Client: What is the target, and where is the site?

Consultant: It is the gp41-1 intein, a protein-splicing domain. The site combines strands bearing hydrophobic side chains with a neighbouring loop.

Client: Here is the target: SGGALDLKTQVQTPQGMKEISNIQVGDLVLSNTGYNEVLNVFPKSKKKSYKITLEDGKEIICSEEHLWPTQTGEMNISGGLKEGMCLYVKEMMLKKILKIEELDERELICIEVSGNHLFYANDILTHN

And the starting antibody Fv: VH: QVQLQESGPGLVAPSQSLSITCTVSGFSLTKYGVNWVRQPPGKGLEWLGMISEFDFKFYNSALKSRLSISKDNSKSQVFLKMNSLHTDDTARYYCARNLKWSMDYWGQGTTLTVSS VL: DIVLTQSPASLSASVGETVTITCRASGNIDDFLAWYQQKQGKSPQLLVYSADDLADGVPSRFSGSGSGTQYSLKINSLQPEDFGSYYCQHLDVDTLTFGGGTKLEIK

Folding the sequences together gives this model.
């Protein structure tokens, strides 16, 4: 996929919140349809990074190519994701993006999940 | 080749319900959402609602109480239902593929006449 | 909800002329605006998305512009096939709206 998230990104498991960097193949992670199984965990890589801030104060750090479900389909920053578009948070609520800030390169991590390939990261619905 | 095709009843009496099917080909409903739009004779376009590739649904607030959109991914079909029809619901009904915040491919439309 | 007001409602022009159609939003729409062409008896076709990006296959004589609440579609050197109706469209959060349309007729 090429998309990746900050190492400290929080993911909900049946045992509680867990940093994405500690997720292992076989773990269950919460999605909008219930728990999905982690199928792959890819090696960490240093990438140009961006911080997305939502209108409810939620923040998440991702690579330029990371795909986000929006109200009008999946988009990434490289493909035009920008302020004013909406991401989904828990209970399928839409929240507007207030800003996207470029950061220095950081180590990021990517996981692949089963089912609909969605999971909550920092309580924000993301695609993988 | 991307295609969408609407099929519906043509003529319906007031107070009854409308059911229109949009059959798609050349793309997967797991990859793209589909919008419903209508156009009364001689008038402009009115958005009815959308179902996303993830089965998320959005409706025109003025019509929301009468509308239901669903789909069957395996049959490549999207369904529009509208209850309590009025003569004002007479229009050509289109389905259109969602791309970002726009509609890049449209069906040819199907005409619904609501008349006693 | 955002209301889109198109002007003019109708416009007569000759082949070869340059015309501009406007779409005014009741609030800031941050370039989430598309333009469609609809020829008599046909389905609409996407011309412009994201305010100024041409859809695939659309001739370069079409261009979109604008920001905030004011947007325009410009057609340089009109051709016979350009006559018809034009609609702007916005998506705000979970609501998609169309402008009232502009009918472009041959003079």
């Amino acid at each position: 996929s090429g998309g990746a998230l900050d190492l400290k990104t929080q993911v909900q498991t049946p045992q509680g919140m867990k940093e994405i960097s500690n997720i292992q193949v076989g773990d269950l992670v919460l999605s909008n349809t219930g728990y999905n199984e982690v199928l792959n965990v890819f090696p960490k890589s240093k990438k140009k990074s961006y911080k997305i801030t939502l209108e409810d104060g939620k923040e998440i750090i991702c690579s330029e190519e990371h795909l986000w479900p929006t109200q009008t389909g999946e988009m990434n920053i490289s493909g035009g994701l920008k302020e004013g578009m909406c991401l989904y948070v828990k209970e399928m609520m839409l929240k507007k993006i207030l800003k996207i800030e470029e950061l220095d390169e950081r180590e990021l991590i990517c996981i692949e999940v089963s089912g609909n390939h969605l999971f909550y990261a920092n309580d924000i619905l993301t695609h993988n | 080749q991307v295609q969408l095709q609407e099929s519906g009843p043509g003529l319906v009496a007031p107070s009854q319900s409308l059911s229109i099917t949009c059959t798609v080909s050349g793309f997967s409903l797991t990859k793209y959402g589909v919008n419903w739009v209508r156009q009364p004779p001689g008038k402009g376009l009115e958005w009815l609602g959308m179902i996303s590739e993830f089965d998320f649904k959005f409706y025109n607030s003025a019509l929301k109480s009468r509308l239901s959109i669903s789909k069957d991914n395996s049959k490549s079909q999207v369904f529009l239902k509208m209850n309590s029809l009025h003569t004002d619901d007479t229009a050509r009904y289109y389905c259109a593929r969602n791309l970002k915040w726009s509609m890049d491919y449209w069906g040819q439309g199907t005409t619904l006449t609501v008349s006693s | 909800d955002i209301v889109l007001t198109q002007s003019p409602a109708s416009l007569s022009a000759s082949v070869g002329e340059t015309v501009t159609i406007t779409c005014r939003a009741s609030g800031n729409i941050d370039d989430f605006l598309a333009w469609y062409q609809q020829k008599q008896g046909k389905s609409p076709q996407l011309l412009v998305y994201s305010a100024d990006d041409l859809a695939d296959g659309v001739p370069s004589r079409f261009s979109g512009s604008g920001s905030g609440t004011q947007y325009s579609l410009k057609i340089n050197s009109l051709q016979p096939e350009d006559f018809g109706s034009y609609y702007c469209q916005h998506l705000d959060v979970d609501t998609l709206t169309f402008g009232g349309g502009t009918k472009l007729e041959i003079k």

Consultant: Numbering is sequential along each chain. HC and LC mark the antibody's heavy and light chains; unmarked residues are the target's. The structures and binding effects, however believable, are computed rather than measured.

Client: What happens with HC F54Y, HC F56I and LC L91H?

Consultant: Predicted affinity falls sharply. Originally, in CDR-H2, HC Phe54 rests against Pro69, Glu74 and Leu118, and HC Phe56 against Tyr88, Met92 and Leu125; LC Leu91 meets Gln71. The variant has no reliable pose, so its contacts are unknown.

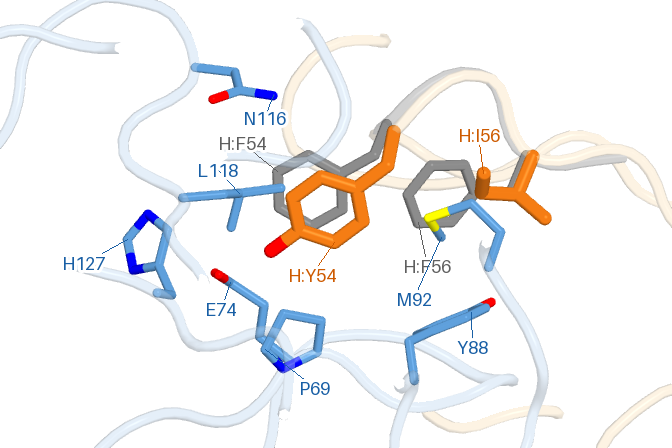
HC F54Y and F56I overlaid on the starting pose, old side chains gray and new orange, with target residues including Pro69 and Tyr88 blue. Here and below, any dashes link polar atoms that lie close in one sampled model; the text follows the consensus of the predictions, so the two can differ.

Client: And HC F58Y, HC L99I and LC F32L?

Consultant: This is expected to be a much weaker binder, with no dependable placement. HC Phe58 normally contacts Tyr88 and Leu94, while LC Phe32 in CDR-L1 covers Lys82, Gly84 and Met85, a surface leucine may cover poorly.

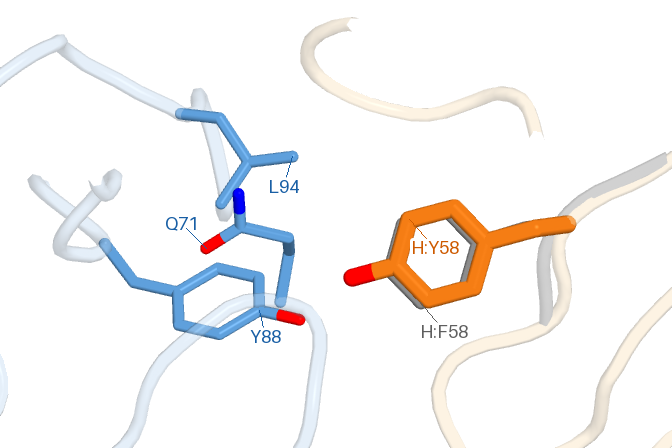
HC F58Y on the starting pose, near Tyr88 and Leu94.

Client: What about LC D92W and V93L, in CDR-L3?

Consultant: They are predicted to diminish binding greatly. The pose is uncertain, but tryptophan cannot keep aspartate's salt bridge to Lys96, and leucine might crowd valine's spot against Cys86 and Leu94.

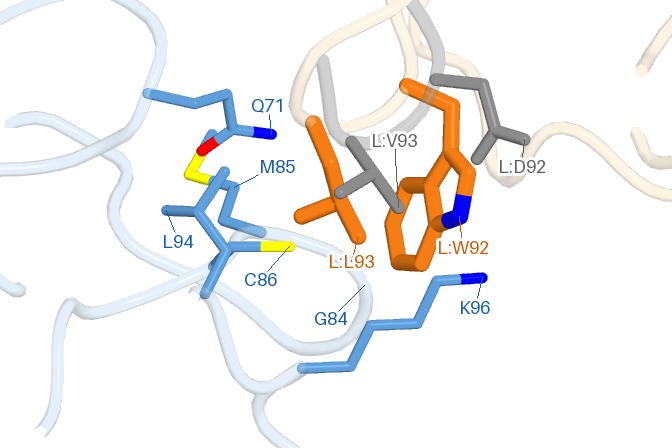
LC D92W and V93L on the starting pose, near Cys86, Leu94 and Lys96.

Client: HC F58L, HC S102Q and LC F32N?

Consultant: The calculation strongly disfavors them and settles on no pose. HC Ser102 has no stable contact to lose, so removing two aromatic rings from the target's strands seems the likelier cause.

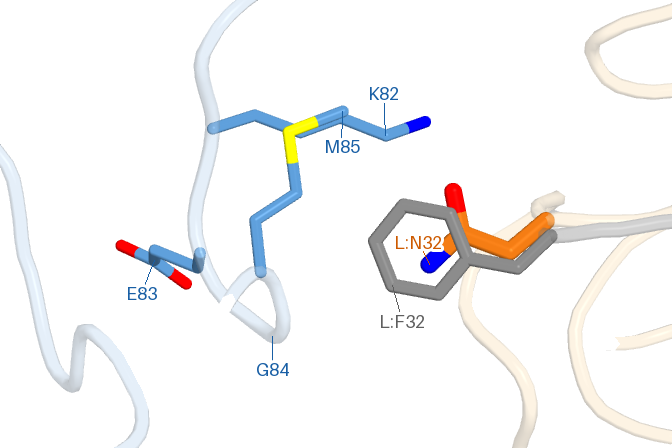
LC F32N on the starting pose, near Lys82 and Met85.

Client: How about HC W101T with LC D30I and D92I?

Consultant: They are expected to reduce affinity. New contacts are unclear, but the CDR-H3 tryptophan lying against Thr72 and Met85 is gone, as is the charge pairing with Lys96.

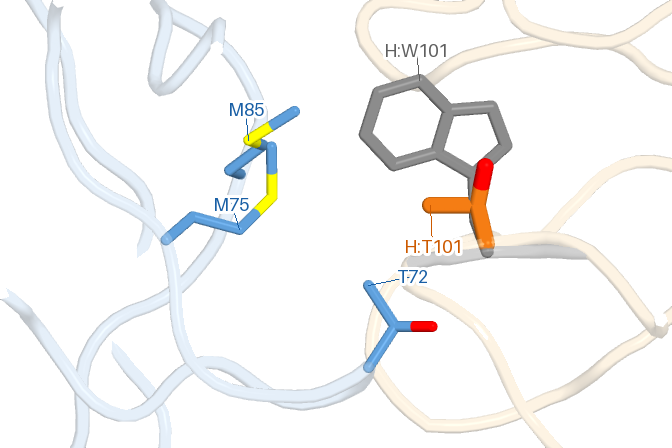
HC W101T on the starting pose, near Thr72 and Met85.

Client: HC K100R with LC L91A?

Consultant: Predicted affinity falls steeply, leaving no trustworthy pose. HC Lys100 hydrogen-bonds to Thr72 through its backbone, which arginine could also do. Perhaps arginine's bulk interferes, or alanine cannot reach Gln71.

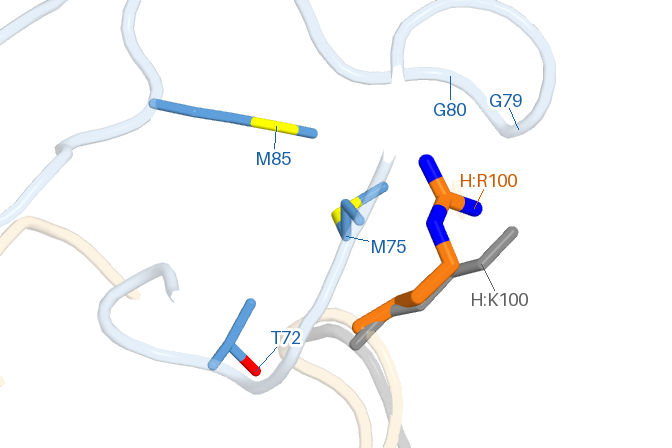
HC K100R on the starting pose, near Thr72 and Met75.

Client: What of HC M50L, HC F54M and LC D94V?

Consultant: A far weaker binder is expected, its placement unresolved. HC Met50 only grazes Gln71, and LC Asp94 Leu94, while HC Phe54 has fuller contacts. That does not establish which substitution hurts.

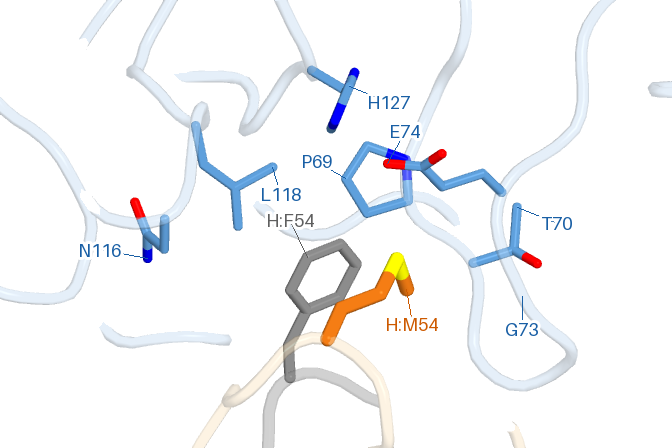
HC F54M near Pro69, Glu74 and Leu118.

Client: And HC F56Q, HC S102T and LC L91Q?

Consultant: These are heavily disfavored by the calculation, with no credible pose. Polar glutamine may be a poor replacement for HC Phe56 against Tyr88, Met92 and Leu125. The starting design remains the incumbent.

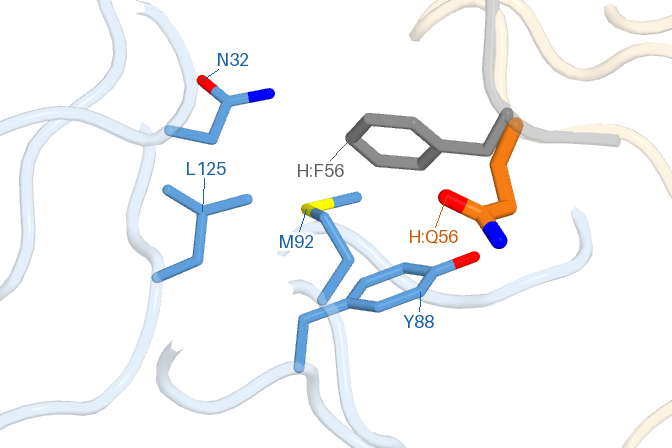
HC F56Q near Tyr88, Met92 and Leu125.

Client: HC F54L with HC N98S?

Consultant: The pair is predicted to boost binding and becomes the incumbent. Leucine keeps Pro69 and Leu118 but releases Glu74; serine rests against Thr72, whose backbone asparagine hydrogen-bonds. HC Trp101 and the LC Val93 backbone gain hydrogen bonds to Gln71, suggesting that smaller side chains let the interface reseat.

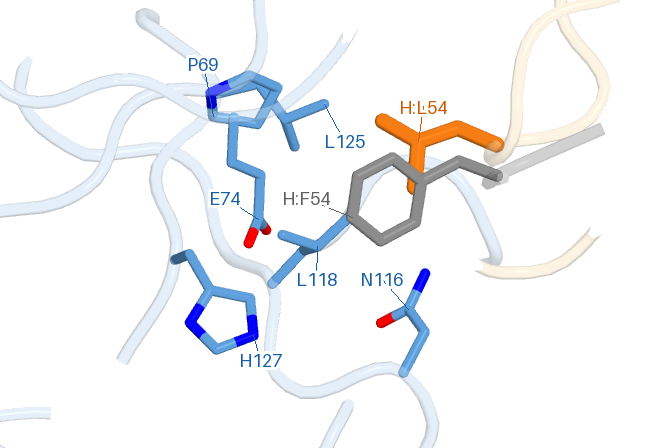
HC F54L near Pro69 and Leu118.

Client: What does HC W101M do?

Consultant: It is expected to enhance affinity and is carried forward. Tryptophan contacts Thr70, Gln71, Met75 and Met85; methionine retains only Gln71 packing and the backbone hydrogen bond to Thr72. The bond to Gln71 goes, as does one from HC Lys100 to Thr72. These losses do not explain the gain, though a flexible side chain may fit more easily.

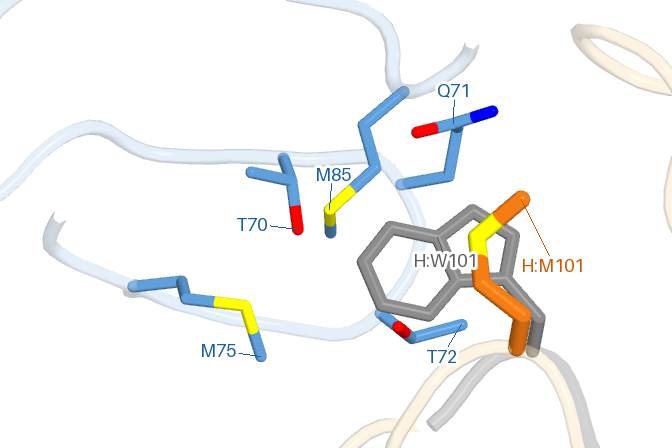
HC W101M near Gln71, Thr72 and Met85.

Client: And HC S52Y?

Consultant: Predicted affinity falls far below the incumbent's, and the pose becomes uncertain. This CDR-H2 serine just brushes Tyr88, and there may be no room for a ring.

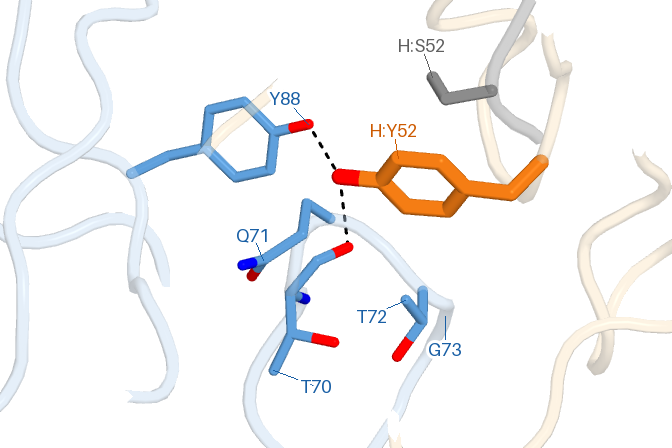
HC S52Y near Gln71 and Tyr88.

Client: HC S52D, HC K100H and LC L91Q?

Consultant: They are expected to reduce affinity greatly, so the incumbent stays. There, HC Lys100 leans on Met75 and LC Leu91 skims Gln71 and Thr72. No clear pose emerges; burying a charge at HC position 52 is one possible cost.

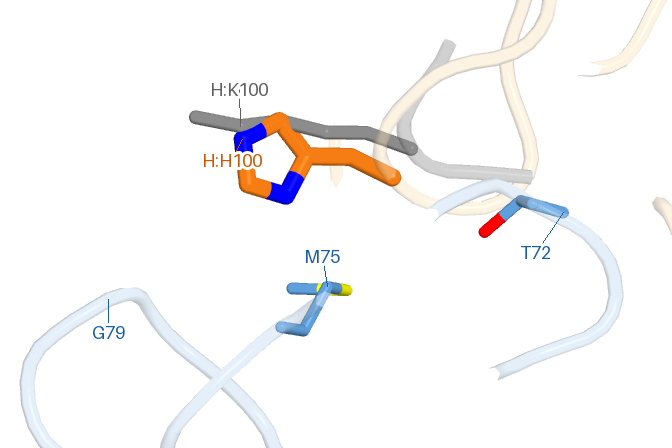
HC K100H near Thr72, Met75 and Gly79.

Client: What about HC G33N, L99F and K100H?

Consultant: Predicted affinity rises, making this the incumbent. In CDR-H1, asparagine hydrogen-bonds to the Gln71 backbone, where glycine offers no lasting contact. Phenylalanine, like leucine, hardly reaches Thr72, and histidine keeps lysine's Met75 contact. The new bond may help offset the loss of LC Val93's bond to Gln71, but no substitution is isolated.

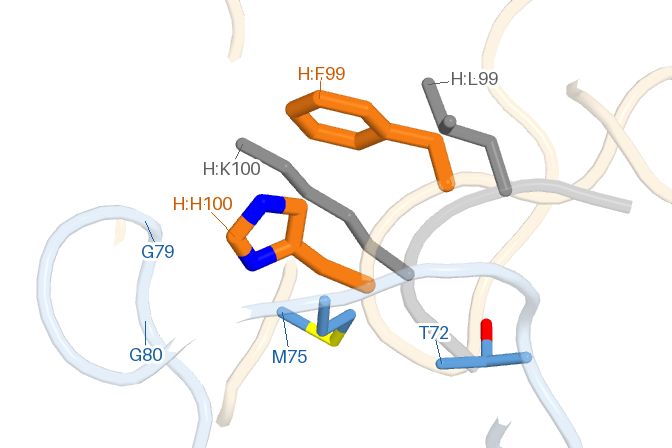
HC K100H and L99F near Thr72, Met75 and Gly79.

Client: And HC E53I, HC K57G and LC L91Q?

Consultant: This variant is expected to be a stronger binder and replaces the incumbent. Glutamate touches only Gly73; isoleucine adds Pro69 and Glu74, perhaps also relieving charge repulsion. Glutamine turns leucine's Gln71 packing into a hydrogen bond to that residue's backbone. HC position 57 has no steady contact either way. HC Lys31 gains a backbone-to-backbone bond with Glu74, and HC Leu54 shifts from Pro69 and Leu118 to Met92.

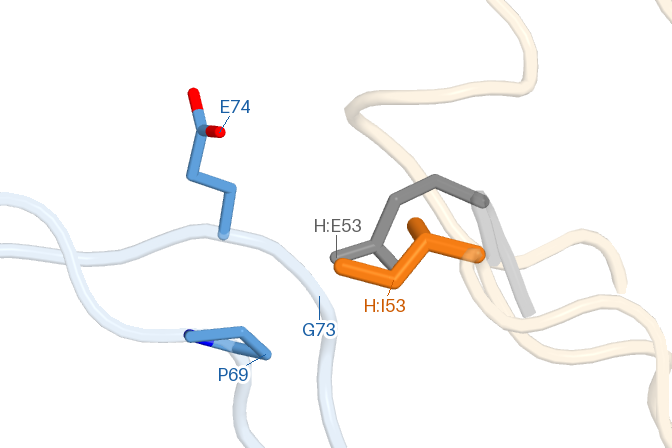
HC E53I near Pro69, Gly73 and Glu74.

Client: Which design is best overall?

Consultant: That one, expected to be a much stronger binder than the start. It carries HC G33N, E53I, F54L, K57G, N98S, L99F, K100H and W101M, plus LC L91Q: VH: QVQLQESGPGLVAPSQSLSITCTVSGFSLTKYNVNWVRQPPGKGLEWLGMISILDFGFYNSALKSRLSISKDNSKSQVFLKMNSLHTDDTARYYCARSFHMSMDYWGQGTTLTVSS VL: DIVLTQSPASLSASVGETVTITCRASGNIDDFLAWYQQKQGKSPQLLVYSADDLADGVPSRFSGSGSGTQYSLKINSLQPEDFGSYYCQHQDVDTLTFGGGTKLEIK

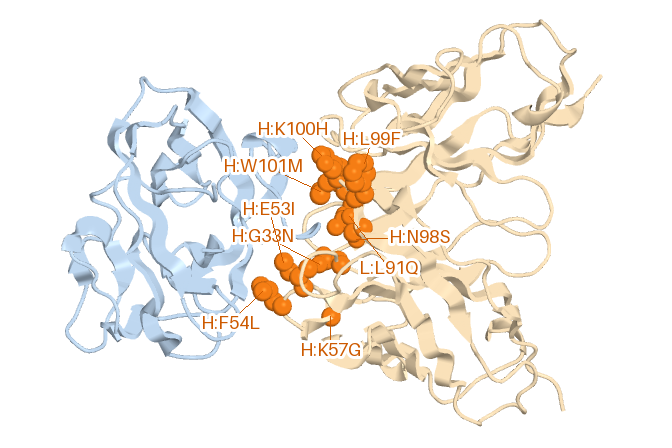
The final complex, target pale blue and binder pale orange, with side chains differing from the start as orange spheres.

Client: So what does this target want?

Consultant: The predictions favor hydrophobic cover for its strands: HC Leu54 and Phe56 on Tyr88 and Met92, HC Phe58 and LC Val93 on Leu94, and LC Phe32 on Met85. Along the loop, they favor nonpolar HC Ile53 and flexible HC Met101. Polar side chains supply bonds to the target's backbone: HC Asn33 and LC Gln91 at Gln71, and HC His100 at Gly79. Only the methionine's benefit is isolated, and HC K100H and LC L91Q also appear in disfavored variants, so context matters.

The calculation argues against bulk at HC position 52. Less certainly, since those substitutions come in groups, it disfavors charge there, removing LC Asp92, or replacing HC Phe56, HC Phe58 or LC Phe32.